The surface this binder covers on its target is a mostly greasy strand edge, flanked by proline-rich loops and by a helix that carries positive charges. The target is an ABM domain-containing protein from an unclassified Streptomyces, and the binder is a 75-residue minibinder. Everything said here about structure or outcome is computed; nothing has been measured.

Target sequence: MPFHVRLRFGPPPSPAITGTWDSEATAERKFRGFIGRYGSRADVRIELLEETADGQLIVVRRWTKDHGEETRPRS

Starting binder sequence: GVKEFEEEVEKMAEELAEKAKRSKNPVRLSVTIGGKDREMIFPNKKEANKFLKKLFKAYGIPEIDLDFEPNPRAQ

Folding the sequences together gives this model.
């Protein structure tokens, strides 16, 4: 089950970059690394995503400067 | 500007994909540009970072040192 980390600077429709890993531990490490490098930026949104069996992406964690780390945000 | 860059992305993607066919360790990223998701394939990490710097510059985002390594288990 693949995991993704999405990195975006600025509000939509600003560009985003998504990396994919087959290990949850690796993806979580990348997620936290991006927080360490970019998390103090006002314009950053960093998301850890899980791909379900039917191919849907679910946000498991989100980082923004205003809210910090959120677990399973509604939207 | 931004629209001009978005129109050139398809040409760049084709050229990079051809070079990546001859590469030992191509880098694949999912990027969102103009609200559209696309998969791009690069010959190596250096070319991926070069593209990302151009992308962010076109959107007015300052140069960012991206140490992005999608799917480090890819052979």
């Amino acid at each position: 089950m693949p995991f993704h980390v999405r990195l975006r600077f600025g509000p939509p429709p600003s560009p985003a970059i998504t990396g994919t890993w087959d290990s949850e531990a690796t993806a979580e490490r990348k997620f936290r690394g991006f927080i360490g490098r970019y998390g103090s930026r006002a314009d950053v949104r960093i998301e850890l995503l899980e791909e379900t069996a039917d191919g849907q992406l679910i946000v498991v964690r989100r980082w923004t400067k205003d809210h910090g780390e959120e677990t399973r945000p509604r939207s | 500007g931004v629209k001009e860059f978005e129109e050139e992305v398809e040409k760049m993607a084709e050229e990079l994909a051809e070079k990546a066919k001859r590469s030992k360790n191509p880098v694949r990223l999912s990027v969102t540009i103009g609200g559209k998701d696309r998969e791009m394939i690069f010959p190596n990490k250096k070319e991926a970072n070069k593209f990302l710097k151009k992308l962010f510059k076109a959107y007015g985002i300052p140069e960012i040192d991206l140490d992005f390594e999608p799917n480090p288990r890819a052979q």

In the starting model, the binder's first strand pairs through its backbone with the target's Ala16 and Thr18, using Ser30 and Thr32. The binder's second helix lays Leu52, Leu55, Phe56 and Tyr59 over the target's Phe9, Pro15 and Ile17. Its C-terminal loop sets Phe68 against the target's Trp21 and Phe34, while acidic residues face the target's Lys30 and Arg37.

## Trial 1: F56Q/P72A

Q: Tell me, what does F56Q/P72A do to affinity for the target?

A: Predicted affinity stays about the same, so the starting design remains the best design so far. On helix 2, Phe56 packs against the target's Phe9, Pro15 and Ile17; Gln56 holds none of them. In the C-terminal loop, Ala72 loses Pro72's contact with the target's Trp21. Binder Pro62 now packs on the target's Phe9 and Arg41, which may make up for some of the loss.

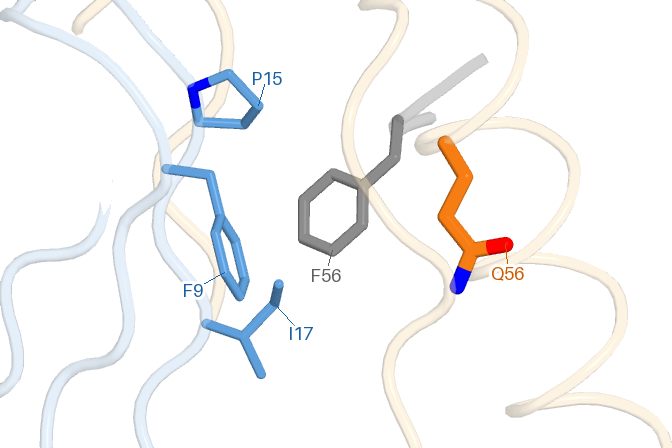
F56Q, with the old side chain in gray, the new one in orange and the target's Phe9, Pro15 and Ile17 in blue. Each close-up shows one of several predicted models, with close polar atoms joined by dashes; only those that persist from model to model count as bonds in the text.

## Trial 2: G34L/Y59Q

Q: Would you expect G34L/Y59Q to help this binder engage the target?

A: No, predicted engagement is about the same, and neither change is kept. Gly34, in a loop, only brushes the target's Pro13, and Leu34 finds no lasting contact. Tyr59, on helix 2, rests on the target's Pro15, while Gln59 merely grazes it. Leu55 and Phe56 also cover Pro15, which may be why the loss costs little.

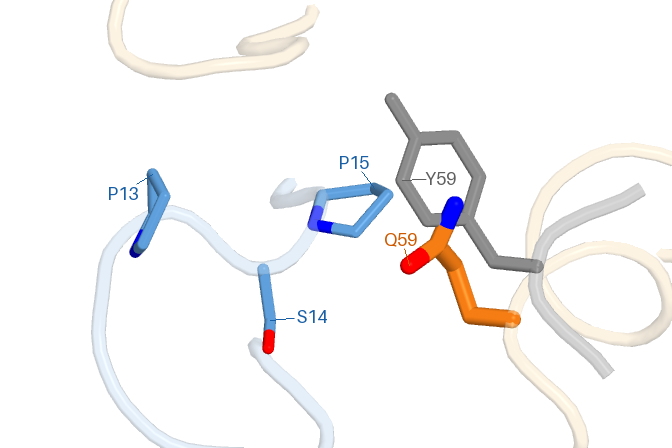
Y59Q beside the target's Pro13, Ser14 and Pro15.

## Trial 3: T32D/D65N

Q: Would T32D/D65N be a step backward for this binder?

A: No, more like standing still: predicted binding is about the same, and the best design so far is unchanged. On strand 1, Asp32 keeps Thr32's packing and backbone pairing with the target's Ala16 and adds a salt bridge to the target's Arg8. In the loop after helix 2, Asn65 gives up Asp65's salt bridge to the target's Arg37. One charge pair replaces another, so the two effects may cancel.

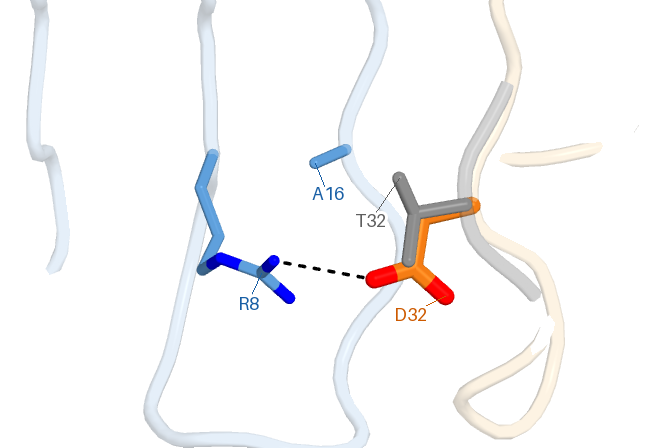
T32D beside the target's Arg8 and Ala16.

## Trial 4: S30P/L55F

Q: Is the S30P/L55F variant better, worse, or the same as the best design so far for binding the target?

A: Far better, by prediction, and both changes are carried forward. On strand 1, Pro30 keeps Ser30's backbone hydrogen bond with the target's Thr18 and also packs on that residue. On helix 2, Leu55 touches only the target's Pro15, whereas Phe55 reaches Ala16 and Ile17 too. The larger greasy surface probably helps, but the whole pose shifts, and the trial can't divide the credit.

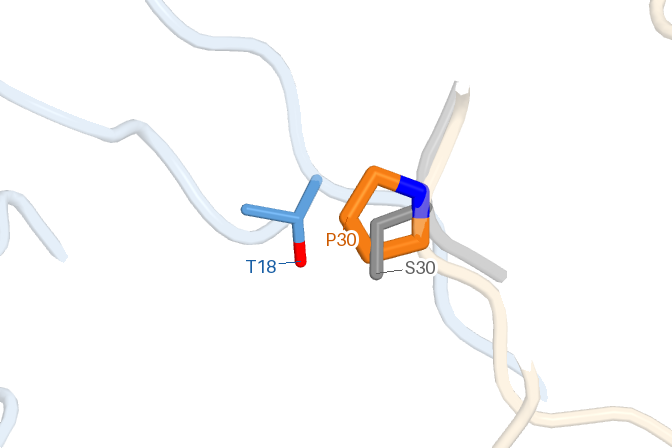
S30P beside the target's Thr18.

## Trial 5: P30A/V31S

Q: What does P30A/V31S do to affinity for the target?

A: It lowers it, the model predicts, so Pro30 and Val31 stay. Both sit on strand 1. Ala30 keeps the backbone bond to the target's Thr18 but loses the packing. Val31 packs on the target's Ile17, while the polar Ser31 only skims it. Binder Thr32 also leaves the target's Pro13 and Pro15. Less greasy contact is a likely reason, though the two changes can't be separated.

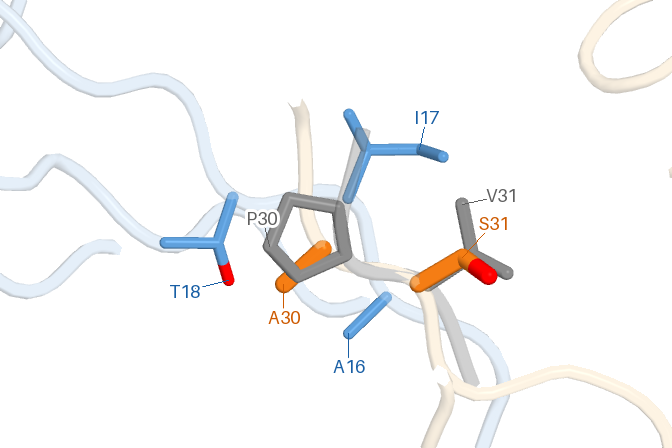
P30A/V31S beside the target's Ala16, Ile17 and Thr18.

## Trial 6: P30L/F55L/F56W

Q: Would you expect P30L/F55L/F56W to help this binder engage the target?

A: No, it is predicted to hinder engagement, and the best design so far stands. Leu30, on strand 1, keeps both the packing and the backbone bond to the target's Thr18. On helix 2, Trp56 spreads from Ile17 to the target's Phe9 and Pro15 as well, but Leu55 retreats to Pro15 alone. The smaller side chain at 55 may outweigh the larger one at 56; the trial doesn't isolate either.

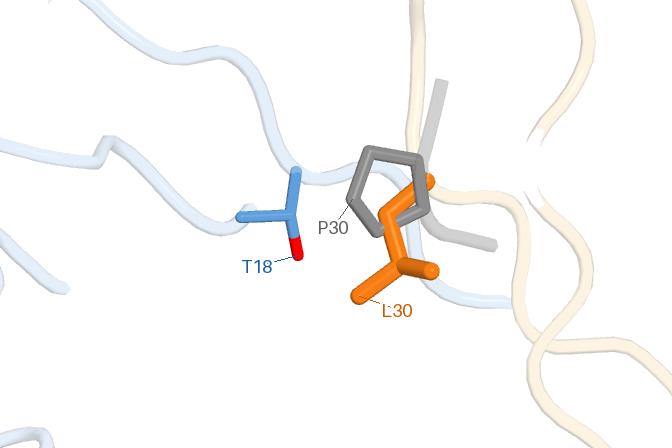
P30L beside the target's Thr18.

## Trial 7: P30Y/T32P/F68V

Q: Would P30Y/T32P/F68V be a step backward for this binder?

A: Yes, predicted binding is far worse, and none of the three is kept. Before the changes, Pro30 and Thr32 on strand 1 pair with the target's Thr18 and Ala16, and Phe68 in the C-terminal loop lightly touches Gly19 and Trp21. Afterward, the model can't place the binder reliably, so there are no new contacts to compare and no way to say which change does the damage.

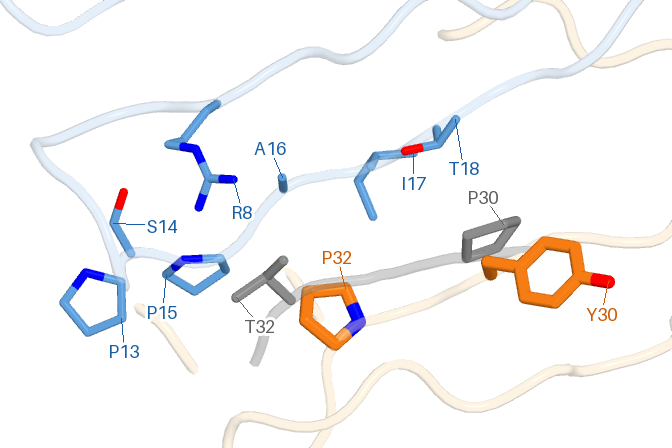
P30Y/T32P beside the target strand from Pro15 to Thr18, with Arg8, Pro13 and Ser14.

## Trial 8: F56L/I64V/F68K

Q: Is the F56L/I64V/F68K variant better, worse, or the same as the best design so far?

A: Far worse, by prediction, so all three are dropped. On helix 2, Leu56 loses Phe56's packing on the target's Ile17. In the loops, Val64 moves from the target's Tyr38 to Arg37, and Lys68 loses Phe68's light touch on Gly19 and Trp21. The pose shifts, and binder Asp67 loses its salt bridge to the target's Lys30. Trading an aromatic ring for a charge at 68 may contribute.

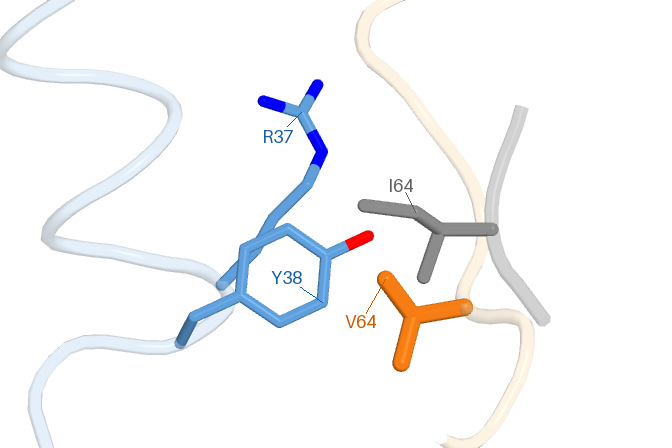
I64V beside the target's Arg37 and Tyr38.

## Trial 9: F55Y/I64G

Q: What does F55Y/I64G do to affinity for the target?

A: It lowers it greatly, by prediction, and the best design so far is unchanged. On helix 2, Tyr55 still packs on the target's Pro15 and Ile17, and its side chain hydrogen-bonds to the backbone of Ala16. In the loop, Ile64 packs on the target's Tyr38, but Gly64 has no side chain to do so. That loss may matter more than Tyr55's new bond, though the pairing leaves this open.

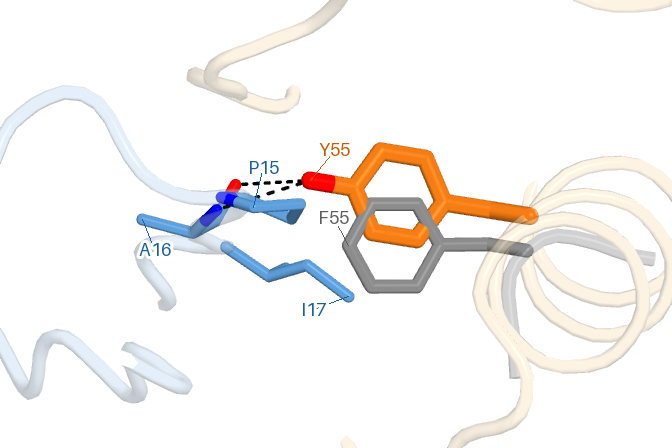
F55Y beside the target's Pro15, Ala16 and Ile17.

## Trial 10: E10P/L29I/L52V

Q: Would you expect E10P/L29I/L52V to help this binder engage the target?

A: Yes, it is predicted to help, and all three changes are carried forward. Position 10, on helix 1, doesn't touch the target before or after. On strand 1, Leu29 just grazes the target's Thr18, while Ile29 packs on Ile17. On helix 2, Val52 keeps Leu52's contact with Ile17. The new greasy contact at 29 is a plausible contributor, but not a proven one.

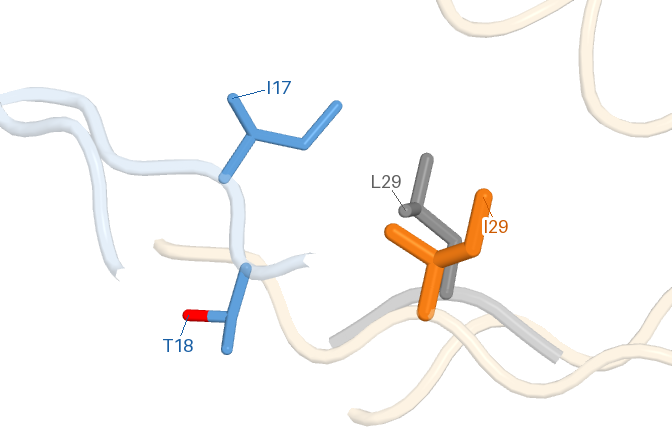
L29I beside the target's Ile17 and Thr18.

## Trial 11: F55L/E63D

Q: Would F55L/E63D be a step backward for this binder?

A: Yes, predicted binding is far worse, and Phe55 and Glu63 remain. On helix 2, Leu55 keeps the target's Pro15 but loses Ala16 and Ile17. In the loop, Asp63 gives up Glu63's faint touch on Arg37 and Tyr38. On strand 1, Ile29 comes off the target's Ile17, and Thr32 loses Pro13 and a hydrogen bond to Arg8. Leucine's smaller, non-aromatic side chain may be the main cost.

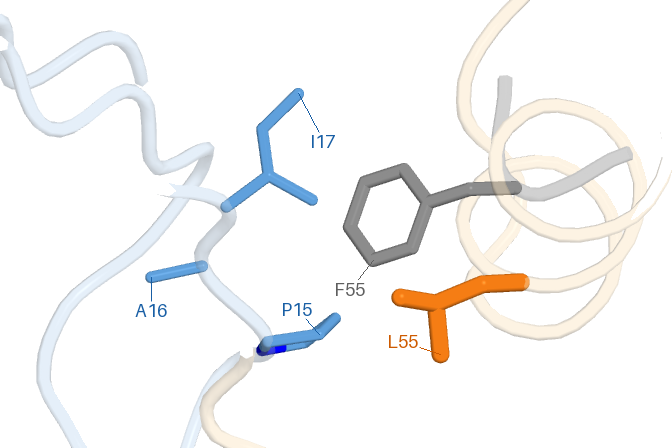
F55L beside the target's Pro15, Ala16 and Ile17.

## Trial 12: F55M/P62Y/P70Y

Q: Is the F55M/P62Y/P70Y variant better, worse, or the same as the best design so far?

A: Far worse, by prediction, and nothing is kept. On helix 2, Met55 holds only the target's Pro15. In the loops, Tyr62 gains a backbone hydrogen bond to the target's Arg41, and Tyr70 packs on Trp21. Yet binder Val31 loses Ile17. The new loop contacts apparently don't repay what is lost around the strand, though no single change can be blamed.

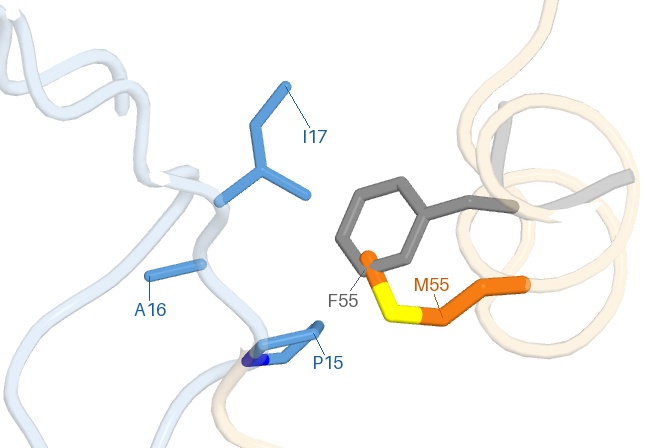
F55M beside the target's Pro15, Ala16 and Ile17.

## Trial 13: E63D/E69D

Q: What does E63D/E69D do to affinity for the target?

A: It raises it, the model predicts, and both changes are carried forward. Both positions lie in loops. Asp63 touches nothing steadily, but Asp69 gains a backbone hydrogen bond to the target's Trp21, where Glu69 had no lasting contact. Binder Ile64 gains a backbone bond to Arg37, and Asp67 a salt bridge to Lys30. The shorter acid may let the loop sit closer, but the trial doesn't separate the two changes.

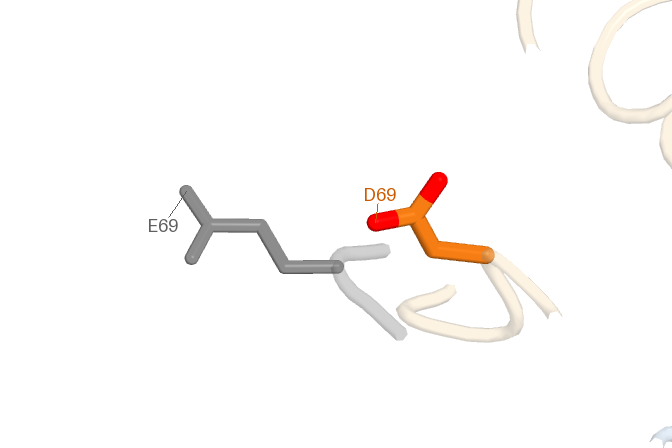
E69D, with the old binder laid onto the new pose; no target residue is close enough to be drawn.

## Trial 14: P62S/I64P

Q: Would you expect P62S/I64P to help this binder engage the target?

A: No, it is predicted to hinder engagement, so Pro62 and Ile64 stay. In the loop after helix 2, these residues make backbone hydrogen bonds to the target's Tyr38 and Arg37; Ser62 and Pro64 make neither. Farther along, Phe68 and Asp69 lose their backbone bonds to Trp21. New packing on the target's Phe9 from helix 2 seems not to compensate for those lost bonds.

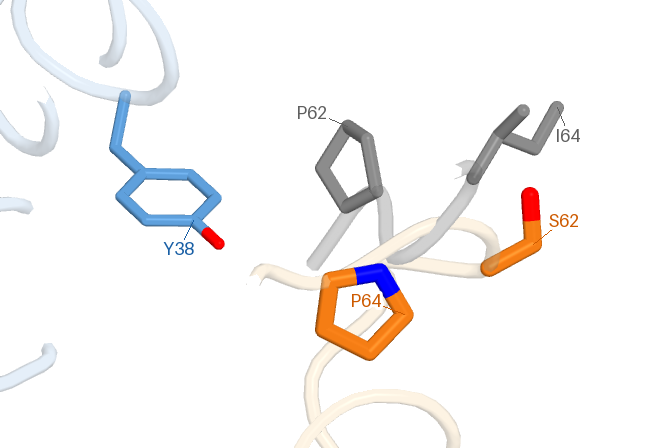
P62S/I64P beside the target's Tyr38, with the old binder laid onto the new pose.

## Trial 15: I29Q/D69A/R73K

Q: Would I29Q/D69A/R73K be a step backward for this binder?

A: Yes, predicted binding is far worse, and the best design so far stands. On strand 1, Gln29 still packs on the target's Ile17. In the C-terminal loop, Ala69 loses the backbone bond to Trp21, and Lys73 loses both Arg73's packing on Thr20 and its salt bridge to Glu51. Lysine is positive too, so charge alone seems not to be enough at 73, though the three changes are entangled.

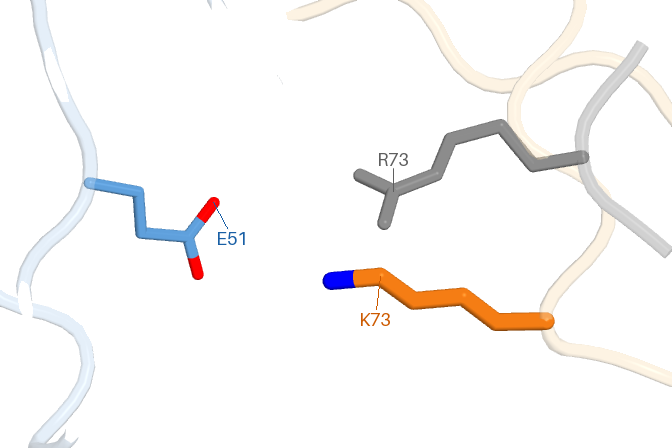
R73K beside the target's Glu51, with the old binder laid onto the new pose.

## Trial 16: F68Q/D69V

Q: Is the F68Q/D69V variant better, worse, or the same as the best design so far?

A: Far worse, by prediction, so neither change is kept. In the C-terminal loop, Phe68 now packs on the target's Ile17, Thr18, Gly19, Trp21 and Phe34; Gln68 only grazes part of that patch. Val69 packs on Trp21 but loses Asp69's backbone bond to it. The pose shifts as well. Putting a polar side chain into a greasy pocket is a likely part of the cost.

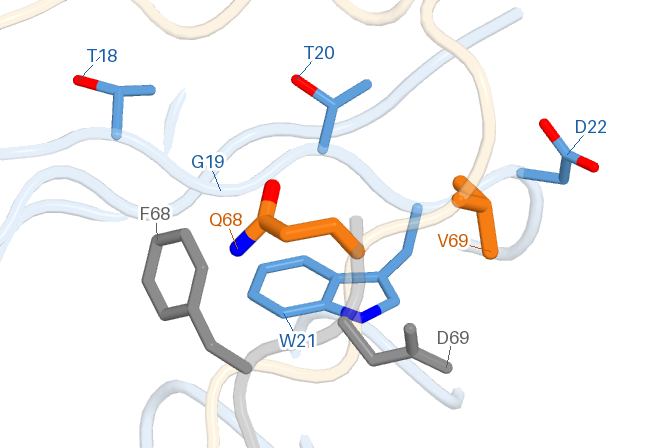
F68Q/D69V beside the target residues from Thr18 to Asp22, with the old binder laid onto the new pose.

## Trial 17: M12L/P30S/F55L

Q: What does M12L/P30S/F55L do to affinity for the target?

A: It lowers it greatly, by prediction, and the best design so far is unchanged. Position 12, on helix 1, has no target contact either way. On strand 1, Ser30 keeps the backbone bond to the target's Thr18 but not the packing. On helix 2, Leu55 keeps only Pro15. Binder Ile29 and Val31 also come off Ile17. Lost greasy contact is the likely theme, shared among the changes.

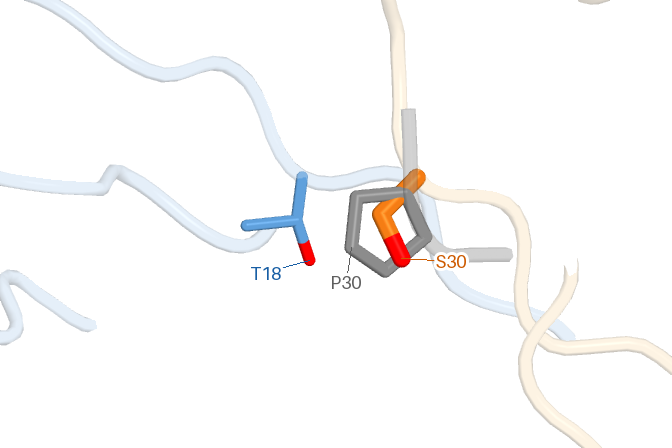
P30S beside the target's Thr18.

## What this target wants from a binder

The overall best is the design from trial 13, predicted to be far better than the start. It carries E10P, L29I, S30P, L52V, L55F, E63D and E69D.

Final binder sequence: GVKEFEEEVPKMAEELAEKAKRSKNPVRIPVTIGGKDREMIFPNKKEANKFVKKFFKAYGIPDIDLDFDPNPRAQ

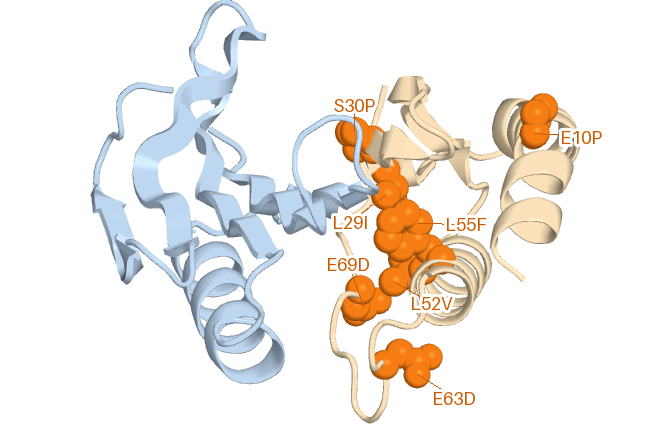
The whole final complex, with the target in pale blue, the binder in pale orange and the side chains that differ from the start as orange spheres.

The predictions favor a greasy, well-filled contact along the target's strand from Pro15 to Thr18. Position 55 looks best as phenylalanine: leucine, methionine and tyrosine all appear in losing trials, though always alongside other changes. Position 30 favors proline, and 29 and 31 favor branched, greasy side chains, with the same caution. Position 56 is less clear, since glutamine there costs nothing in the starting design, and 59 also tolerates glutamine.

In the C-terminal loop, the predictions favor phenylalanine at 68, facing the target's Trp21 and Phe34; valine, lysine and glutamine all come with large losses. They also favor aspartate at 69, arginine at 73 to meet the target's Glu51, and acid at 67 to meet Arg29 and Lys30. Positions 62 and 64 seem to work through their backbone, and proline and isoleucine suit them best so far.

What to avoid, on this evidence, is shrinking the side chain at 55, putting polar or charged groups at 68, and disturbing the loop's backbone bonds. Because every trial combines changes, these are leanings, not proofs.